# Mutating a nanobody against a RelE/StbE toxin

The target is an addiction module toxin of the RelE/StbE family from Actinomycetes.

Target sequence: MKIIFDTQFQADLRRLLRENPSIKHELEDLIDSIYEFEEVPESYNPHQLSHPRGMYSGYWELHLQEGKFDVILIYNYRYNIPVIRFVRIGSHNNLFHNGHR

Starting nanobody, numbered sequentially: EVQLVESGGGLVQPGGSLRLSCAASGFSFSSVPSIGWVRRAPGKGEELVARIVPILESTSYADSVKGRFTISADISKNTAYLQMNSLRVEDTAVYYCAKGISARRAGVSAFDYWGQGTLVTVSS

Structure prediction before any mutation:
């Protein structure tokens, strides 16, 4: 299993880490869990974005910080290819503009 | 093909400084879990001295080098660095750049590919 960090994800991450440095260790744990188990653990509440009419339909969303804060990570996973692509990270408001999920 | 090419080793007096470089190809620092520096001193086993998760800029160090060594990475150049300050005779070793398979696990076993190494000799 390989994780690819898209350029936009990297920019989102730099901004988020300035505001919330505690995310760094949680991302290390997530990365290692994906490499060890070849999947996103259920504790991150992963689910596929199918409807509503968002620009990320068919992508996946996971939740950081146990869902206590609005910090989500949008990723793509293609069947039969052992690659997870991290596309965006941030709040629902920043990523979806109030209901574009 | 994965390649890691170390440079910057040499002879230095105690208290001196050196900067090691590691140029990587065959993979990208934007997608690698970690990059490490491992050293092997004469008659001793392998020691992971420093590790960085390039995408997060997360670093960790062996107790033997904390405060003296600094690991860094430049994703755009696909290159890692080890700044070694206040060098001591016991820092004499071959230093290897290594590609990691884990963002958090410590130890040599978390690295699946090593370069050929660069020799650092600290002697008066």
């Amino acid at each position: 299993m390989k994780i690819i960090f898209d350029t936009q994800f990297q920019a989102d991450l730099r901004r988020l880490l300035r505001e919330n440095p505690s995310i760094k260790h949680e991302l290390e744990d997530l990365i290692d869990s994906i490499y060890e188990f070849e999947e996103v653990p259920e504790s991150y509440n992963p689910h596929q974005l199918s409807h509503p009419r968002g620009m990320y339909s068919g992508y996946w969303e996971l939740h950081l910080q146990e869902g206590k804060f609005d910090v989500i990570l949008i990723y793509n996973y293609r069947y039969n290819i052992p690659v997870i692509r991290f596309v965006r990270i941030g709040s629902h408001n920043n990523l979806f503009h109030n209901g574009h999920r | 093909e994965v390649q890691l090419v170390e440079s910057g080793g040499g002879l230095v007096q105690p208290g001196g400084s050196l900067r090691l470089s590691c140029a990587a190809s065959g993979f990208s620092f934007s997608s690698v879990p970690s990059i490490g520096w491992v050293r092997r001193a004469p008659g001793k086993g392998e020691e992971l001295v420093a590790r960085i998760v390039p995408i997060l800029e997360s670093t960790s160090y062996a107790d033997s080098v904390k405060g003296r060594f600094t690991i860094s990475a430049d994703i755009s150049k696909n290159t890692a660095y080890l700044q070694m300050n206040s060098l001591r005779v016991e820092d004499t070793a071959v230093y290897y750049c290594a590609k990691g398979i884990s963002a958090r696990r410590a130890g040599v076993s978390a690295f699946d590919y090593w370069g050929q190494g660069t020799l650092v000799t600290v002697s008066s």

All structures and mutational effects described here come from computation, not from experiment.

## 1. Ala103Thr

Ala103, in the nanobody's CDR3, rests against target Glu28 and Ile31, and its backbone hydrogen-bonds to target Asp32. Threonine here is predicted to be advantageous, and this mutant becomes the template for further mutations.

Thr103 keeps those contacts and adds packing and a side-chain hydrogen bond to Asp32. These probably outweigh the loss of binder Ser102's bond to Asp32 and of binder Arg104's packing against target His25.

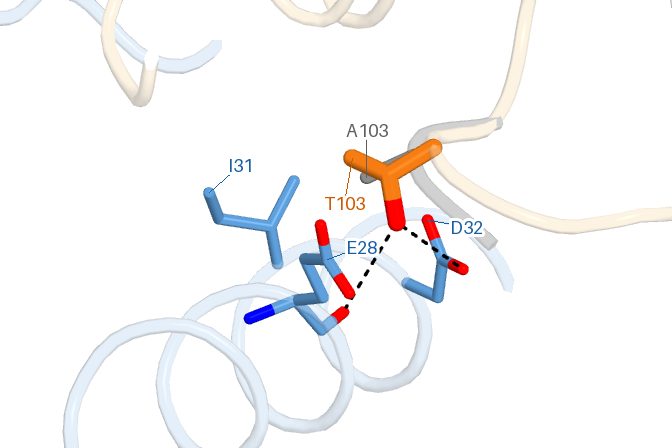
Ala103Thr, with the old side chain in gray, the new one in orange, and target Glu28, Ile31 and Asp32 in blue. Each close-up shows one of several predicted models, with close polar atoms joined by dashes; some don't hold up in repeat predictions, and the text doesn't count them.

## 2. Ser31Asn

Ser31 in CDR1 only grazes target residues Lys2 to Phe5 and Tyr35. With asparagine, predicted affinity is essentially unchanged, so the template stays.

Asn31 meets target Ile4 and hydrogen-bonds to the Phe5 backbone, but the extra contacts bring no evident benefit.

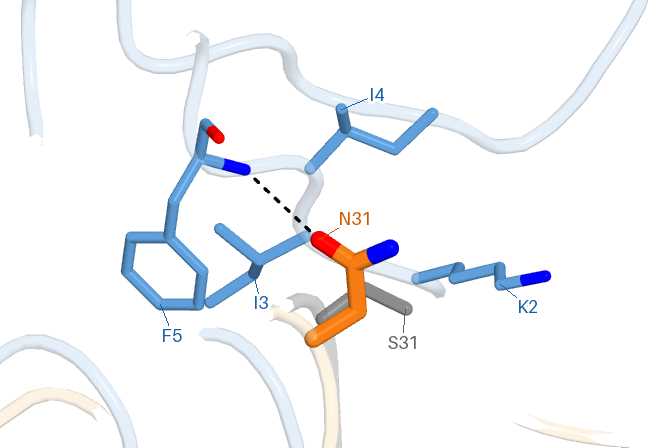
Ser31Asn beside target Lys2, Ile3, Ile4 and Phe5.

## 3. Ser30Ile and Arg104Gln

Ser30 in CDR1 lies just within reach of target Phe5 and Gln10. Arg104 in CDR3 forms salt bridges with target Glu28 and Asp29 and a backbone hydrogen bond to Asp32. Predicted affinity rises sharply, and both mutations enter the template.

Gln104 trades the salt bridges for side-chain hydrogen bonds to Asp29 and Asp32, while Ile30 remains peripheral. Binder Pro33 and Ile55 gain packing against target Ile31 and Leu13, respectively. A closer overall fit may be responsible, though neither mutation can be credited alone.

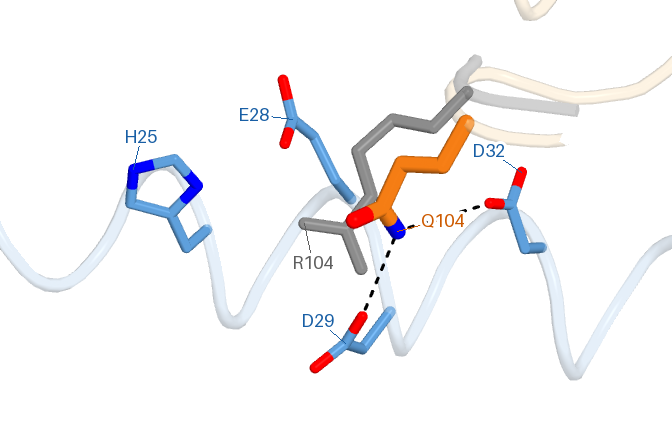
Arg104Gln with target His25, Glu28, Asp29 and Asp32.

## 4. Thr103Ala and Gln104Arg

Both CDR3 positions revert to their starting residues. Thr103 contacts target Glu28, Ile31 and Asp32, and Gln104 hydrogen-bonds to Asp29 and Asp32. By the model, the mutant is less likely to bind, and it is set aside.

Arg104 restores the salt bridges, but both positions lose their side-chain bonds to Asp32, and Ala103 no longer reaches Ile31. The neutral pair appears to suit this acidic helix better, despite arginine's complementary charge.

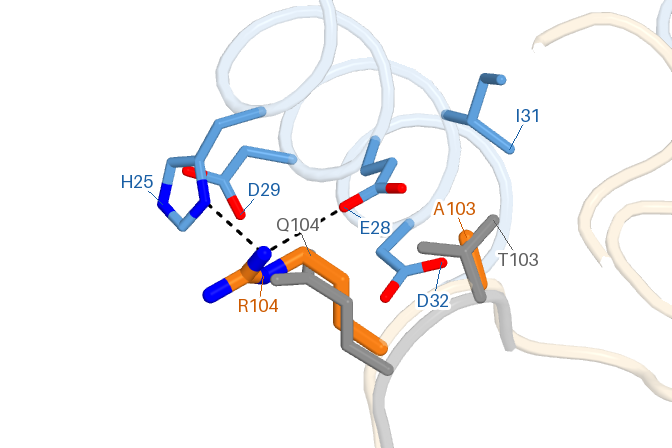
Thr103Ala and Gln104Arg against target His25, Glu28, Asp29, Ile31 and Asp32.

## 5. Ser58Asp

Ser58 in CDR2 touches target Lys24 and hydrogen-bonds to Glu28. Aspartate is predicted to be damaging, so serine stays.

Asp58 still touches Lys24 but places a negative charge beside Glu28, probably replacing a hydrogen bond with repulsion. Binder Pro33 and Leu56 also lose some packing.

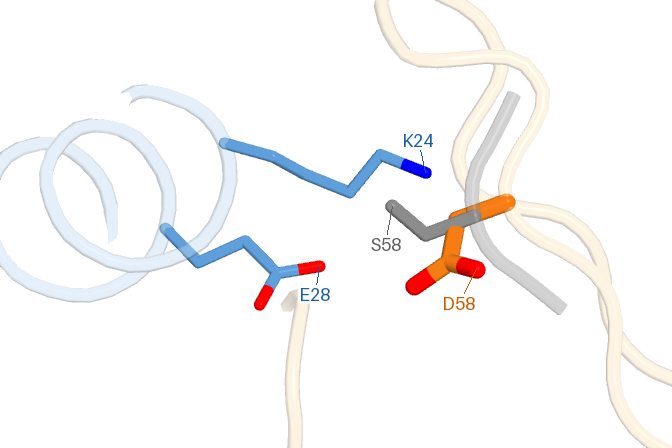
Ser58Asp near target Lys24 and Glu28.

## 6. Ile55Phe and Leu56Glu

In CDR2, Ile55 lies against target Phe5, Gln10 and Leu13, with a backbone hydrogen bond to Arg14. Its neighbor Leu56 contacts target Leu13, Lys24, Leu27 and Glu28. Predicted affinity falls steeply, and the pair is discarded.

The model cannot place this mutant reliably, so its contacts are unknown. The ring may crowd the site, or glutamate may be poorly accommodated between leucines and another acid.

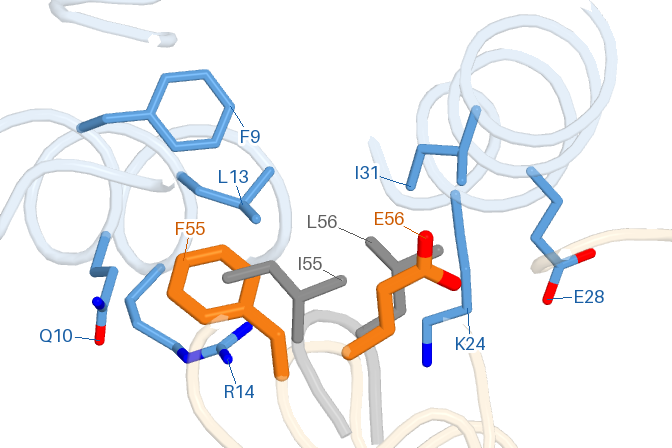
Ile55Phe and Leu56Glu laid onto the template's pose, with target Phe9, Gln10, Leu13, Arg14, Lys24, Glu28 and Ile31.

## 7. Ser31Asp and Thr103Ala

The backbone of binder Ser31 now hydrogen-bonds to target Tyr35, while binder Thr103 engages target Glu28, Ile31 and Asp32. The pair is predicted to be tolerated, without gain, and the template stands.

Asp31 bonds to the target's Phe5 backbone. Ala103 loses threonine's extra contacts, but binder Ser102 and Gln104 gain bonds to Asp32 and the Glu28 backbone, respectively. Gains and losses may cancel.

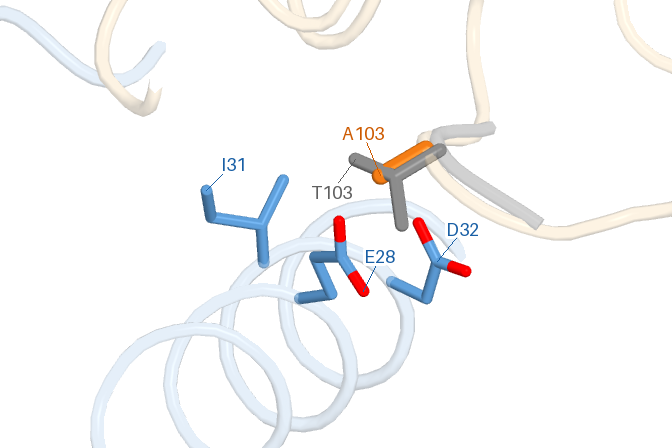
Thr103Ala with target Glu28, Ile31 and Asp32.

## 8. Ser31Asp and Leu56Phe

Binder Ser31, with its backbone bond to target Tyr35, now changes alongside Leu56, which sits among target Leu13, Lys24, Leu27 and Glu28. The model finds this mutant more likely to bind, making it the new template.

Asp31 contacts target Ile4 and bonds to the Phe5 backbone. Phe56 keeps leucine's partners and also reaches target Leu17. Fuller coverage of this hydrophobic patch plausibly helps, despite losses elsewhere such as binder Ser58's bond to Glu28, but the two mutations' contributions are not separated.

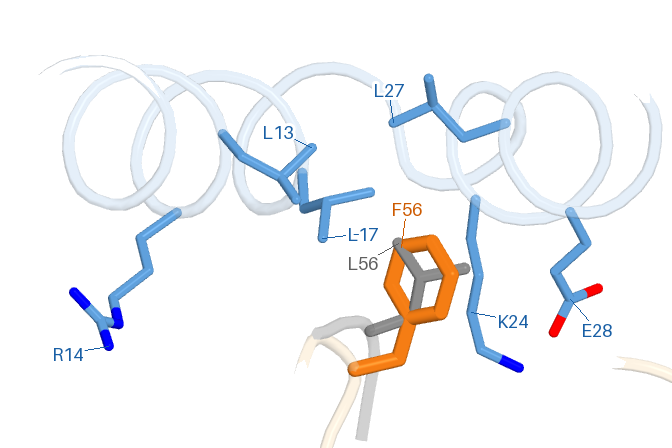
Leu56Phe among target Leu13, Arg14, Leu17, Lys24, Leu27 and Glu28.

## 9. Ser102His and Thr103Arg

Both CDR3 residues hydrogen-bond to target Asp32, and Thr103 also fits against Glu28 and Ile31. Replacing them is predicted to be severely damaging, and neither mutation is kept.

Arg103 forms salt bridges with Glu28 and Asp32 but loses Ile31 and the backbone bond to Asp32. His102 merely brushes target Tyr35 and Glu36, and binder Gln104 loses contacts too. The larger side chains probably disturb the loop's close fit.

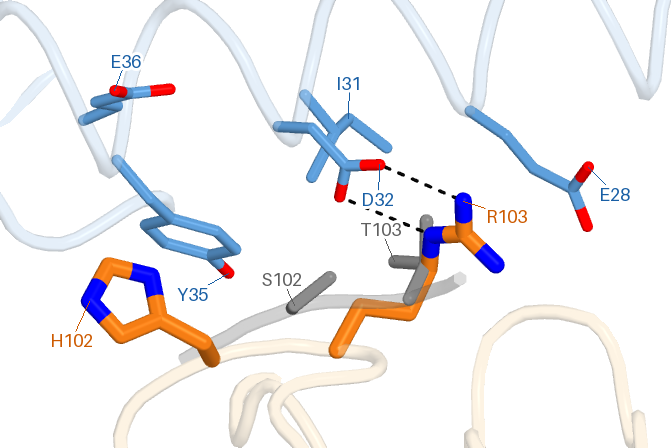
Ser102His and Thr103Arg with target Glu28, Ile31, Asp32, Tyr35 and Glu36.

## 10. Ile30Phe

Binder Ile30 makes only glancing contact with target Phe5 and Gln10. With phenylalanine, predicted affinity falls, so isoleucine remains.

The ring packs against both residues, so the contacts do not explain the decline.

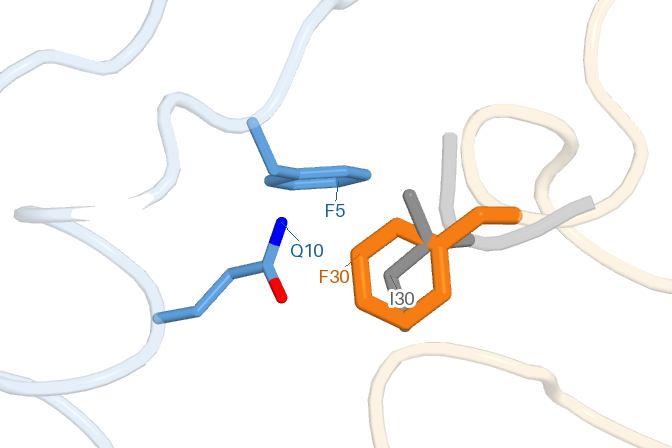
Ile30Phe beside target Phe5 and Gln10.

## 11. Gln104Leu

In the current template, Gln104 hydrogen-bonds to target His25, Asp29 and Asp32 and leans on Glu28. Leucine is predicted to be tolerated but no better, and is not adopted.

Leu104 lies against Glu28 and Asp29 and keeps the backbone bond to Asp32. Glutamine's side-chain bonds thus seem replaceable by packing.

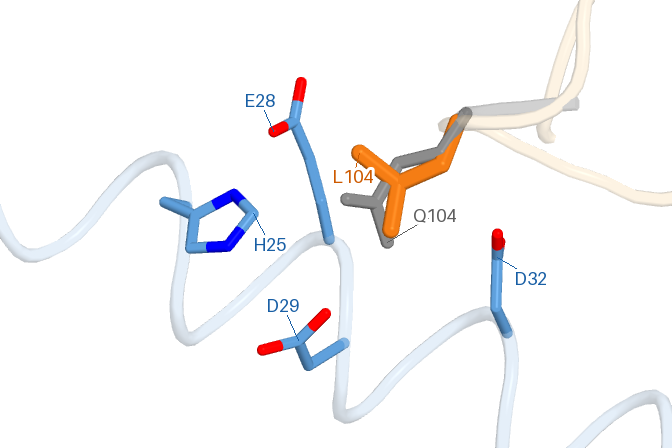
Gln104Leu with target His25, Glu28, Asp29 and Asp32.

## 12. Asp31Asn and Phe56Leu

Binder Asp31 contacts target Ile4 and the Phe5 backbone, while Phe56 covers the target's leucine patch. Predicted affinity holds about level, and the template is retained.

Asn31 keeps only the bond to Phe5, and Leu56 misses target Leu13 and Leu17. Contacts regained by binder Pro33, Ser58 and Thr103 may compensate. This cautions against crediting phenylalanine alone for mutant 8.

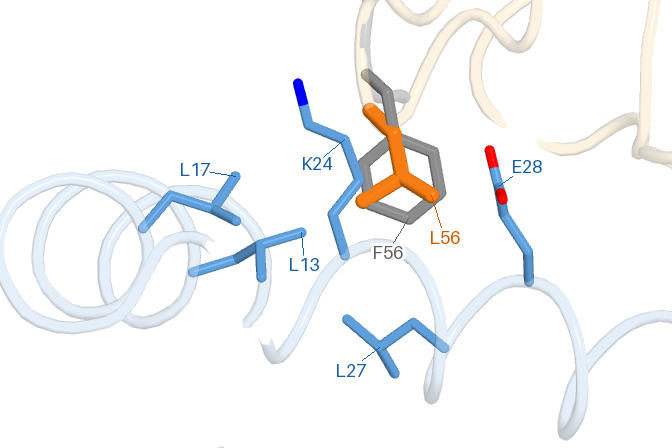
Phe56Leu among target Leu13, Leu17, Lys24, Leu27 and Glu28.

## 13. Phe56Arg

Binder Phe56 nestles against target Leu13, Leu17, Lys24, Leu27 and Glu28. With arginine, the nanobody is far less likely to bind, by the model, and the mutation is dropped.

No reliable binding arrangement emerges. A likely cause is the cost of burying a charge among leucines.

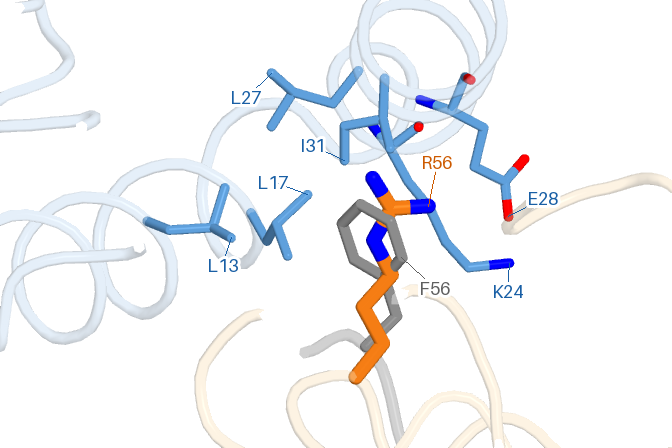
Phe56Arg laid onto the template's pose, with target Leu13, Leu17, Lys24, Leu27, Glu28 and Ile31.

## 14. Ile55Leu and Phe56Tyr

Binder Ile55 touches target Phe5 and Leu13, next to Phe56 on the leucine patch. The mutant shows a large fall in predicted affinity and is not carried forward.

Leu55 keeps the same partners. Tyr56 hydrogen-bonds to target Glu28 but loses all three leucines, suggesting that its hydroxyl draws the ring off the patch. The altered branching at position 55 may also contribute.

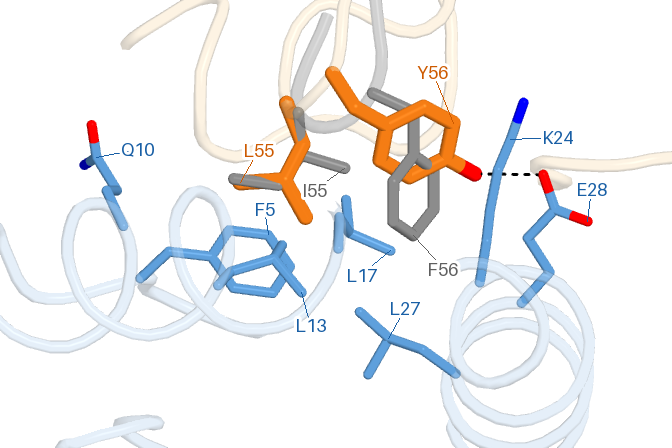
Ile55Leu and Phe56Tyr with target Phe5, Gln10, Leu13, Leu17, Lys24, Leu27 and Glu28.

## 15. Ser102Val and Thr103Ser

Binder Ser102 and Thr103 both offer hydroxyls to target Asp32, and Thr103 also contacts Glu28 and Ile31. The pair is predicted to be highly damaging, leaving the template unchanged.

Val102 touches Asp32 without a hydrogen bond. Ser103 keeps its bonds to Asp32 but loses Glu28 and Ile31. Other designs manage without either Ser102's bond or Thr103, so the combined loss, or valine's bulk, may be responsible.

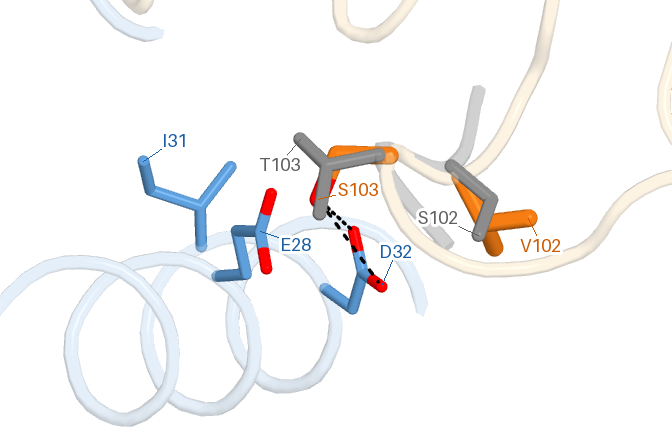
Ser102Val and Thr103Ser against target Glu28, Ile31 and Asp32.

## 16. Ile30Arg

Binder Ile30 sits at the fringe of target Phe5 and Gln10. With arginine, predicted affinity falls sharply, and the mutant is discarded.

Arg30 rests against Gln10, which does little to explain so large an effect. Its size or charge may be unfavorable here.

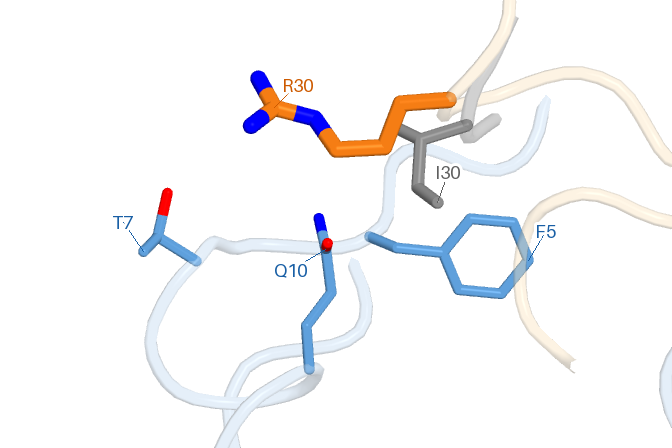
Ile30Arg near target Phe5, Thr7 and Gln10.

## 17. Asp31Trp

Binder Asp31 touches target Ile4 and hydrogen-bonds to the Phe5 backbone. The model rates the tryptophan mutant less likely to bind, so aspartate stays.

Trp31 contacts target Lys2 and Ile4 and makes a backbone bond to Tyr35, but loses the bond to Phe5. Since serine also lacks that bond yet matches asparagine, the ring's bulk may be the greater problem.

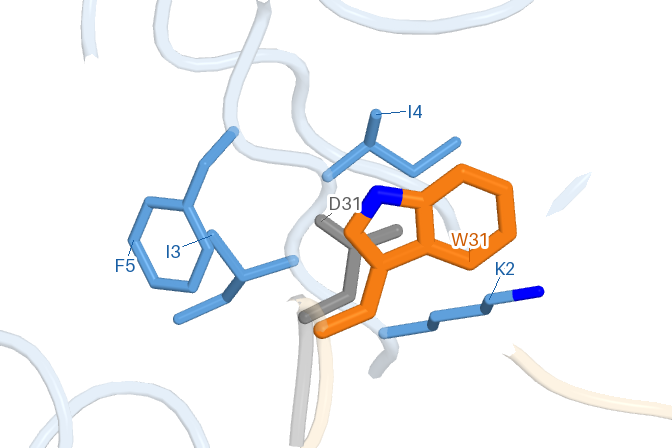
Asp31Trp beside target Lys2, Ile3, Ile4 and Phe5.

## What the target wants from a binder

The best design is mutant 8, carrying Ser30Ile, Ser31Asp, Leu56Phe, Ala103Thr and Arg104Gln. Its interface is modelled with confidence, and it is predicted to be far more likely to bind than the starting nanobody.

Final sequence: EVQLVESGGGLVQPGGSLRLSCAASGFSFIDVPSIGWVRRAPGKGEELVARIVPIFESTSYADSVKGRFTISADISKNTAYLQMNSLRVEDTAVYYCAKGISTQRAGVSAFDYWGQGTLVTVSS

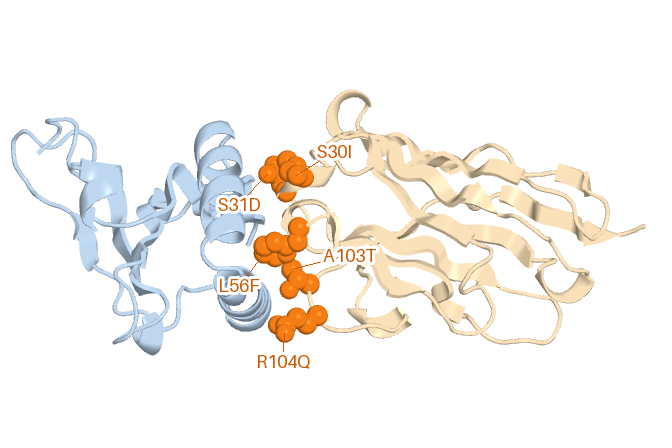
The final complex, with the target in pale blue, the binder in pale orange and the mutated side chains as orange spheres.

In CDR2, the predictions favor hydrophobic side chains: isoleucine at 55 against target Phe5 and Leu13, and phenylalanine or leucine at 56 by the leucine patch. They disfavor arginine at 56, as well as the double mutants placing glutamate or tyrosine there. At 58, near target Glu28, serine is preferred to aspartate.

In CDR3, they favor serine at 102 and threonine at 103, compact residues that hydrogen-bond to target Asp32, followed by glutamine or leucine at 104. In CDR1, isoleucine suits position 30 better than phenylalanine or arginine, and 31 suits a small polar residue, such as aspartate or asparagine, that can reach the target's Phe5 backbone.

Overall, the predictions favor a close fit, and argue against adding bulky rings in CDR1 merely to gain contacts, or arginines in CDR3 merely to match the target's acidic helix.